One tyrosine stands out on a helix near the end of the target chain, offering a binder both an aromatic ring and a hydrogen-bonding partner. The target is a methionyl/leucyl tRNA synthetase domain-containing protein from unclassified Elusimicrobiota, possibly just one domain of it, and the binder is a 69-residue minibinder. All structures and binding effects here are computed, not measured.

Target: MFRVEVKCPRCGKSLMDKKHLIDGKPSIAVKLTYAGKNAMLYLSSIYGSYSVRTDLNIPKSKIAGFRCPHCDADLKSTRKCDICNAQMVAFDLKEGGQVQICSRRGCKKHIVEFENPQTELEAFYKSYIKAYGE

Starting binder: QSNLEIRQRIQSLFKEMFDRPNDFYLNKEPKSKAKELHKKVRKAYSEILYYLKRLKDNGGSTSKMEVDY

The predicted pose of the binder on its target:
């Protein structure tokens, strides 16, 4: 099972939140904004999971704002989603590379870019074997 | 096989390896299905390593790979 660890592209602080679990693992915690309101958003750190938790009620198909909870940086990237044309939101991978998600509520577009795919593969498999390889 | 084709194969194997893992890893699947998933993960791991080596040996870049998920 692939799990990502991410940090803010601007301030470099970890976005992982051990106090808020999604799918039984530390969540990715960011500030979500919409229509002048904000709340925390907790995303699953597991590849392929779309599980989220937030108190901010965003209508389906609307675009939300995403900000770092530590430095309040805007997390929008220059990439547009190829499904729905909304701006993507970027997080830096701890080990190099990026994760990007679509800013539109309900869009499932997620991208991971590995800076070093072999390193990430080996770390994943070592953790996988430890958890499930008995 | 061109370097582009090898890179595309690696990206596909990453996607295949990571697709649908949560349901099986939460012990909510029959034992036989969980065993099949683990076999697929181990096979994909071995194939990715093989193709990364081939790509490097062919002088291709093994960095900055994107995977849609």

That tyrosine is the target's Tyr128. The binder's two helices lie against it and nearby target residues such as Leu121 and Phe124, while a short binder strand pairs with the target's strand from His110 to Phe114. Each design mutates the parent, meaning the best binder so far. Mutated residues always belong to the binder.

## Design 1: positions 17 and 69

Met17, in the first helix, packs against target Leu121 and Phe124. Terminal Tyr69 rests on target Tyr47 and Gly48. Which binds more strongly, the parent or Met17→Phe with Tyr69→Thr?

Result: Neither; they look equivalent in prediction, so the parent stays. Phe17 also reaches target Phe2 and Tyr125, while Thr69 trades ring packing for a hydrogen bond to Tyr47. Gains and losses may cancel.

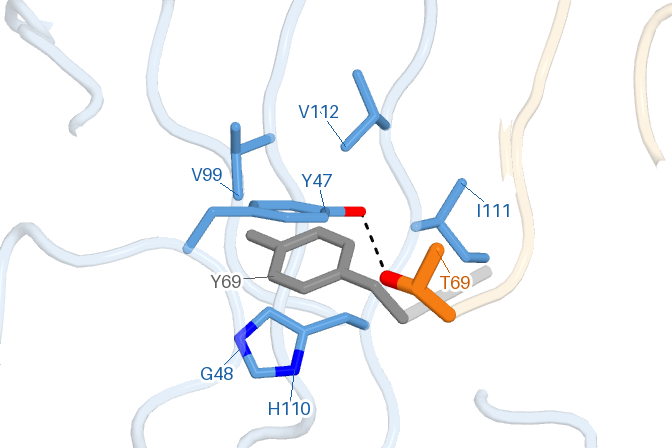
Tyr69→Thr near target Tyr47, Gly48 and His110, with the old side chain gray, the new one orange and target residues blue. Dashes in these pictures mark polar contacts in a single prediction; the discussion ignores those that don't recur across predictions.

## Design 2: positions 63 and 68

Loop residue Ser63 only grazes the target, while Asp68, on the strand, forms a salt bridge with target Lys109. Should Ser63→Asp with Asp68→Glu enhance or reduce affinity?

Result: It is expected to do neither, and the parent stays. Asp63 remains peripheral. The longer Glu68 keeps the salt bridge but approaches the target's negative Asp82.

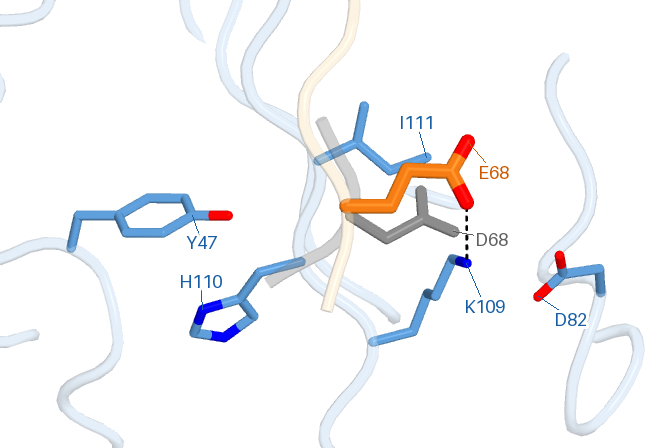
Asp68→Glu near target Lys109 and Asp82.

## Design 3: positions 45 and 48

Tyr45 and Ile48, in the second helix, both touch target Leu121, and Tyr45 also meets Tyr125. Does Tyr45→Met with Ile48→Thr tend to improve or spoil binding?

Result: It is predicted to spoil it badly, and both mutations are dropped. The binder can no longer be placed reliably on the target, so there are no contacts to explain the loss or assign blame.

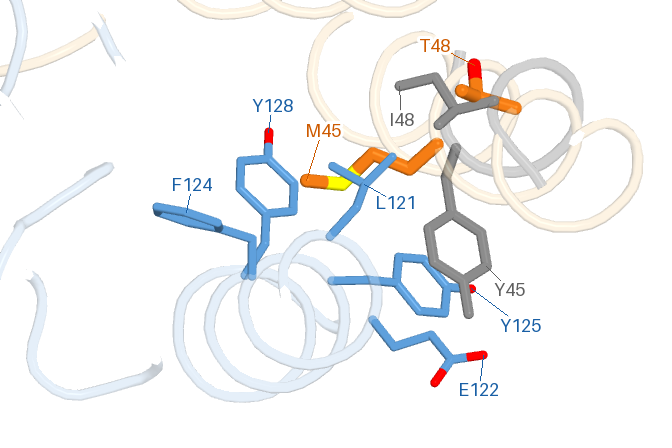
Tyr45→Met and Ile48→Thr with target Leu121 and Tyr125.

## Design 4: positions 65 and 66

On the strand, Met65 packs against target Pro117. Glu66 forms a salt bridge with target Arg79 but also sits near the negative Glu113. After Met65→Ile and Glu66→Arg, how does the binder compare?

Result: It is predicted to bind better and becomes the parent. Ile65 keeps the Pro117 contact and the backbone bond to target Phe114, and its branched shape generally suits strands. Arg66 gives up the salt bridge and lies near like-charged Arg79, but the repulsion with Glu113 is gone. Either mutation could be responsible.

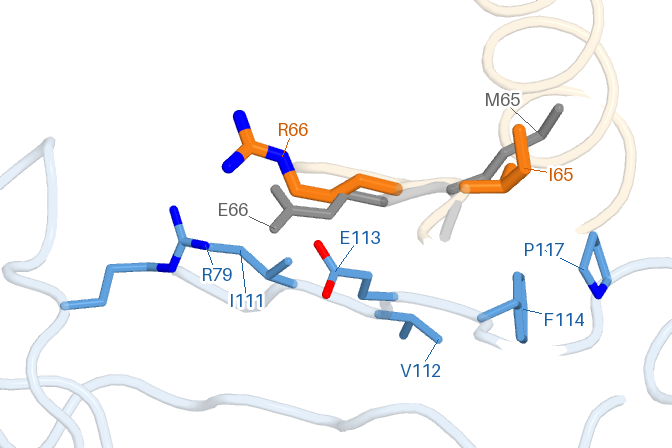
Met65→Ile and Glu66→Arg near target Arg79, Glu113 and Pro117.

## Design 5: positions 18 and 41

Phe18, in the first helix, nestles among target Phe2, Tyr47, Phe114 and Phe124. Val41, in the second, touches Phe124 and Tyr128. Do Phe18→Trp and Val41→Ala help, hurt or make no difference?

Result: They hurt predicted binding severely and are discarded. Neither new residue packs on target Phe124, and Ala41 hardly reaches Tyr128. Enlarging one side chain while shrinking the other probably upsets the fit against these rings.

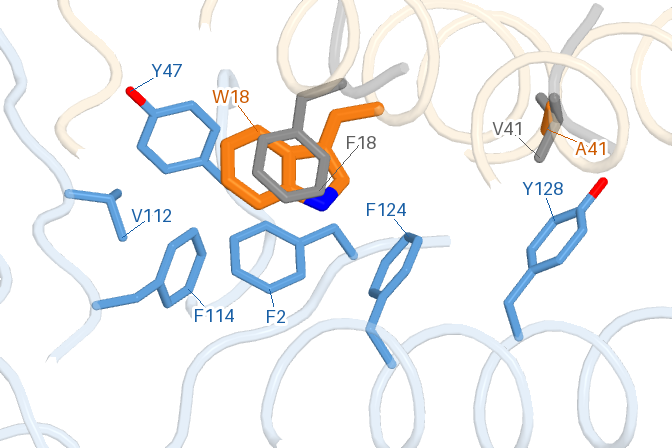
Phe18→Trp and Val41→Ala among target Phe2, Phe114, Phe124 and Tyr128.

## Design 6: positions 38 and 49

In the second helix, His38 hydrogen-bonds to target Tyr128 and packs against both it and Tyr132. Leu49 covers target Gln118 and Leu121. Does His38→Glu with Leu49→Val reduce binding?

Result: Yes, the predicted drop is large, and the parent stays. Glu38 holds on to Tyr128 but loses Tyr132, and the shorter Val49 only brushes Leu121. Thinner packing at both ends of the helix is a plausible cause.

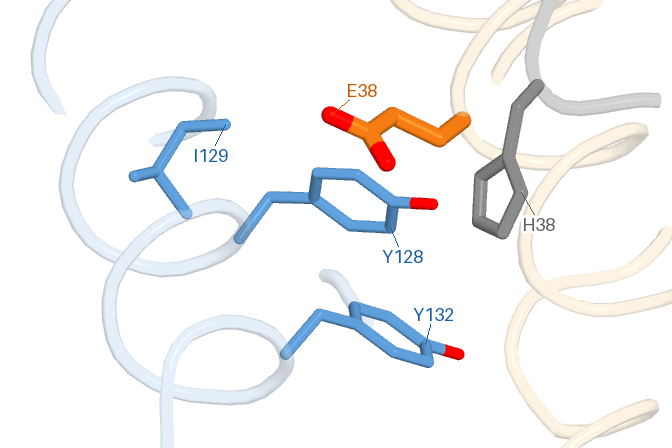
His38→Glu beside target Tyr128 and Tyr132.

## Design 7: positions 21 and 45

Pro21, in the first helix, has no lasting contact with the target. Tyr45 lies against target Leu121 and Tyr125. Which binds more strongly, the parent or Pro21→Val with Tyr45→Lys?

Result: The variant appears far stronger in prediction and becomes the parent. Val21 packs against target Met1, Phe124 and Tyr128, and the binder's Asn22 now engages Met1 and Phe2. Lys45 keeps the tyrosine's partners, presumably through its long hydrocarbon stem. The new contacts point toward Val21, which may also relieve a proline's strain on the helix, but neither mutation is tested alone.

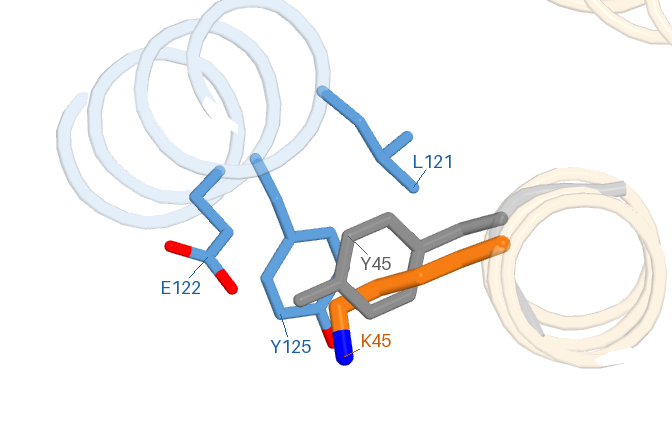
Tyr45→Lys beside target Leu121, Glu122 and Tyr125.

## Design 8: positions 9 and 68

Arg9, in the first helix, makes no steady target contact. Asp68 sits between its salt-bridge partner, target Lys109, and the like-charged Asp82. Should Arg9→Lys with Asp68→Ser enhance or reduce affinity?

Result: Neither is expected, and the parent stays. Lys9 remains uninvolved, and Ser68 packs against target Ile111. Losing an attraction and a repulsion together may even out.

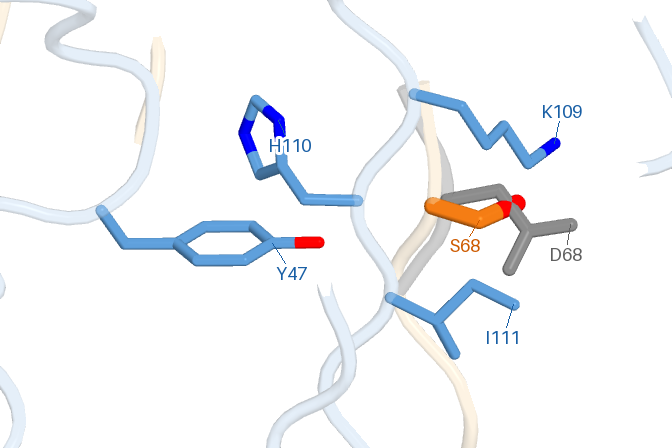
Asp68→Ser near target Lys109 and Ile111.

## Design 9: positions 54 and 68

Arg54, in the second helix, also lacks a steady target partner. Does Arg54→Lys, combined with Asp68→Ser at the Lys109 salt bridge, tend to improve or spoil binding?

Result: It seems to do neither in prediction, so neither mutation is kept. Lys54 stays off the interface, and this time Ser68 hydrogen-bonds to target Lys109. The salt bridge looks dispensable.

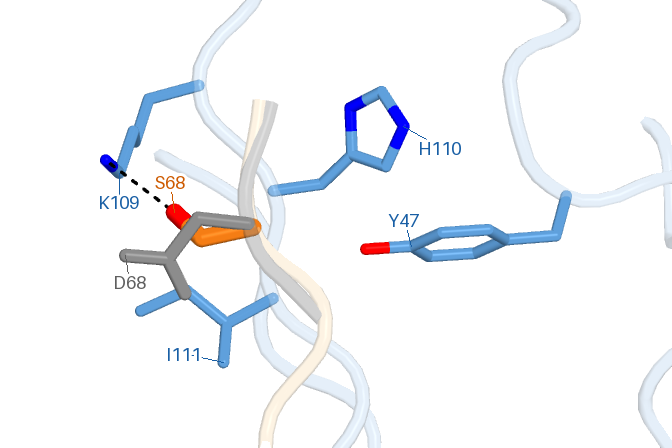
Asp68→Ser with target Tyr47, Lys109, His110 and Ile111.

## Design 10: positions 62 and 66

Loop residue Thr62 touches target Pro117, while Arg66 packs on target Ile111 near Arg79. After Thr62→Pro and Arg66→Glu, how does the binder compare?

Result: It is predicted to bind worse, and the parent stays. Pro62 largely loses Pro117. Glu66 regains the Arg79 salt bridge along with the repulsion from Glu113. Read with design 4, this suggests glutamate suits the spot poorly, though the proline may contribute.

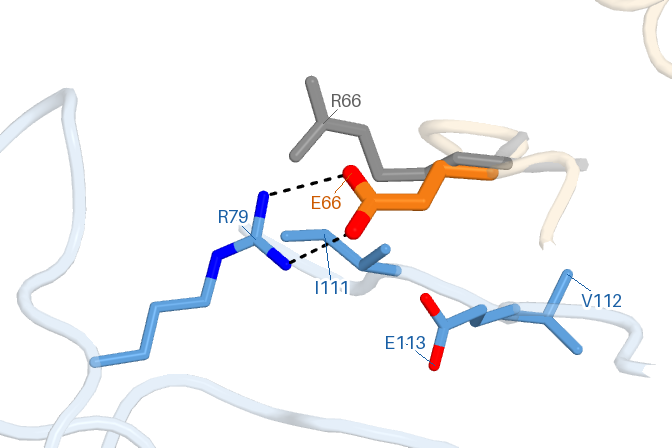
Arg66→Glu near target Arg79, Ile111 and Glu113.

## Design 11: positions 9 and 54

Neither Arg9 nor Arg54 holds a steady contact with the target. Do Arg9→Lys and Arg54→Lys together help, hurt or make no difference?

Result: They are predicted to be neutral, and the parent stays. Both lysines keep the charge and remain off the interface. That suggests they were not masking an effect of Ser68 in designs 8 and 9.

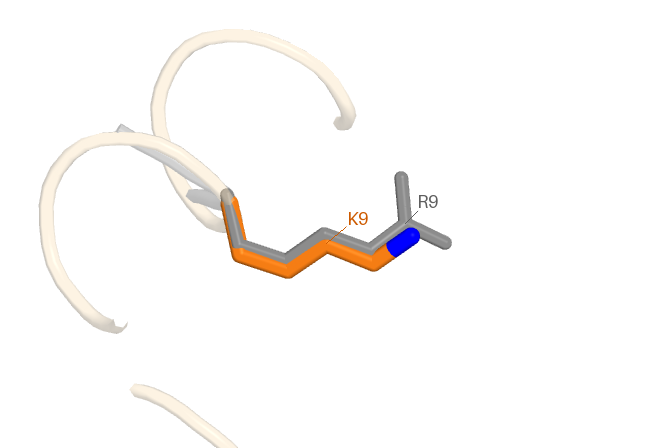
Arg9→Lys, with no target residue close enough to draw.

## Design 12: positions 64 and 67

On the strand, Lys64 packs against target Glu113 and bonds through its backbone to Phe114. Val67 makes backbone bonds to target Tyr47 and Val112. Does Lys64→Gly with Val67→Ile reduce binding?

Result: No, predicted binding holds, and the parent stays. Gly64 loses the Glu113 contact, while Ile67 adds packing on Val112 and Phe114. The backbone bonds survive, which probably matters more than either side chain.

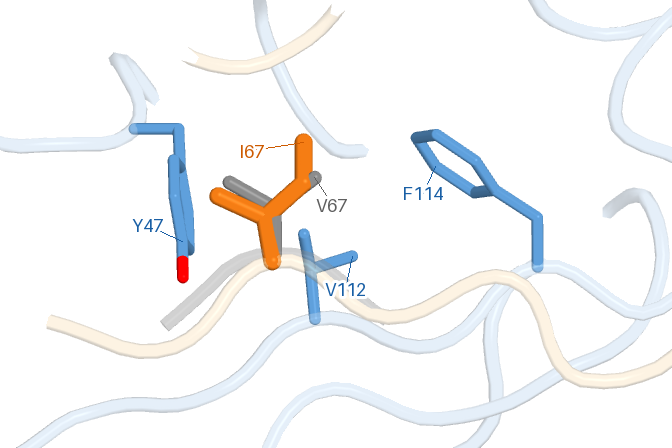
Val67→Ile beside target Tyr47, Val112 and Phe114.

## Design 13: positions 18 and 66

Phe18 now sits among target Phe2, Phe114 and Phe124, and Arg66 still rests on target Ile111. Which binds more strongly, the parent or Phe18→Trp with Arg66→Met?

Result: The parent is predicted to bind more strongly and stays. Trp18 touches the same rings, and Met66 packs on target Arg79 and Ile111, so their contacts don't explain the decline. Tryptophan's bulk, also present in design 5, and the lost positive charge are both suspects.

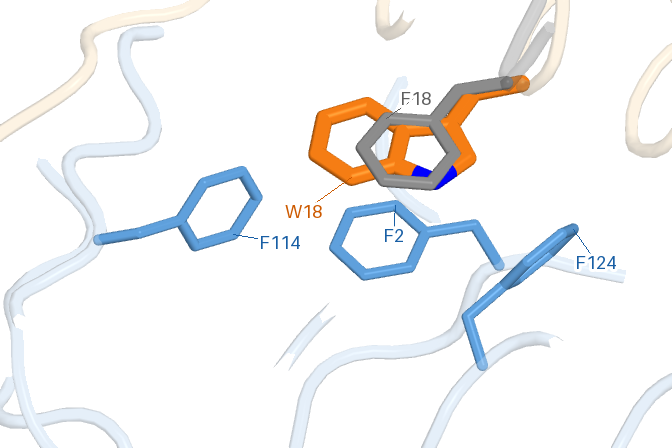
Phe18→Trp among target Phe2, Phe114 and Phe124.

## Design 14: positions 48 and 68

Ile48 touches target Leu121, and Asp68 pairs with target Lys109. Should Ile48→Ser with Asp68→Asn enhance or reduce affinity?

Result: It is expected to do neither, and the parent stays. Both new residues merely skim the target. A small polar residue seems tolerable at 48 in this parent, which makes Thr48 alone a less convincing explanation for design 3.

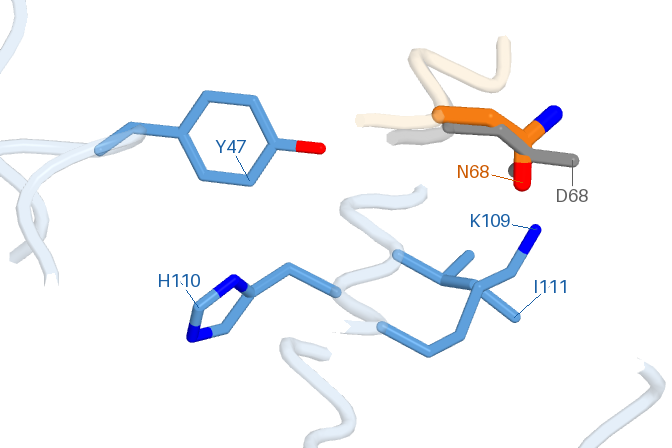
Asp68→Asn near target Lys109, His110 and Ile111.

## Design 15: positions 26 and 66

Leu26, in the first helix, contacts target Asp23, Ile46 and Ser49, while Arg66 packs on target Ile111. Does Leu26→Phe with Arg66→Lys tend to improve or spoil binding?

Result: It seems to do neither in prediction, so the parent stays. Phe26 keeps Asp23 and Ile46 but loses Ser49. Lys66 reproduces the arginine's contacts, consistent with a preference for positive charge here.

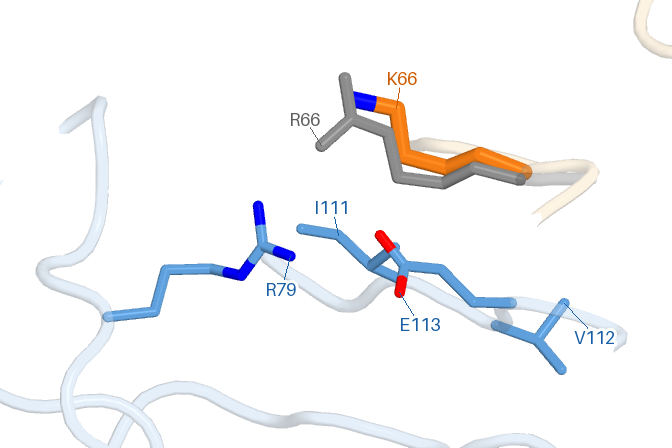
Arg66→Lys near target Arg79, Ile111 and Glu113.

## Design 16: positions 38 and 65

His38 hydrogen-bonds to target Tyr128 and packs against it and Tyr132. Ile65 rests on target Pro117. After His38→Ile and Ile65→Phe, how does the binder compare?

Result: It is predicted to bind far worse, and both mutations are dropped. Ile38 loses Tyr128 and only grazes Tyr132. Phe65 adds packing on target Phe114, but the first helix loses contacts with target Met1. Together with design 6, this points to the histidine's importance, although it is never changed alone.

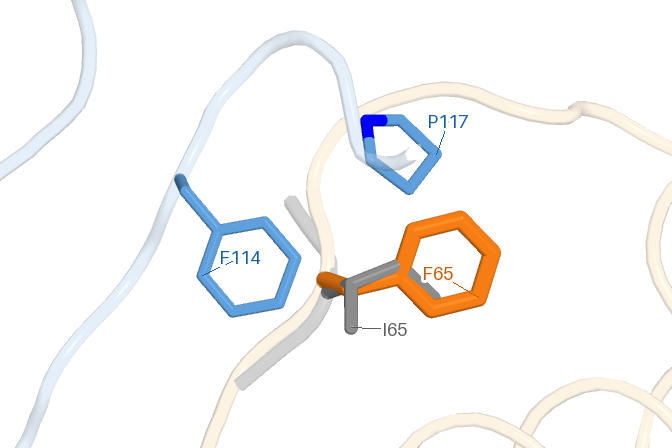
Ile65→Phe beside target Phe114 and Pro117.

## What this target wants

The best binder is design 7, carrying Pro21→Val, Tyr45→Lys, Met65→Ile and Glu66→Arg. It has a confidently modelled interface and is predicted to bind far better than the start.

Final binder: QSNLEIRQRIQSLFKEMFDRVNDFYLNKEPKSKAKELHKKVRKAKSEILYYLKRLKDNGGSTSKIRVDY

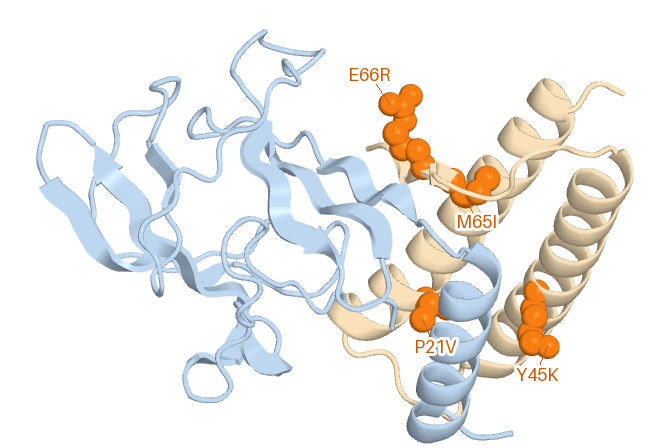
The final complex, with the target pale blue, the binder pale orange and the side chains that differ from the start as orange spheres.

The predictions favor close hydrophobic packing on the target's aromatic patch and Leu121. The binder's Phe14, Met17 and Phe18 supply it, joined by Val21 and Val41 against target Tyr128 and Leu49 against Leu121. Position 38 appears to want histidine, which combines a ring with a hydrogen bond to Tyr128, and lysine serves well at 45.

Along the strand, the predictions favor intact backbone pairing, with isoleucine at 65 and arginine or lysine at 66. Positions 9, 48, 54, 63 and 68 tolerate the substitutions seen in the neutral designs.

Since all mutations come in pairs, the cautions are inferences: avoid tryptophan at 18, replacing His38, shrinking 41 or 49, combining Met45 with Thr48, and placing glutamate at 66, even though it offers a salt bridge.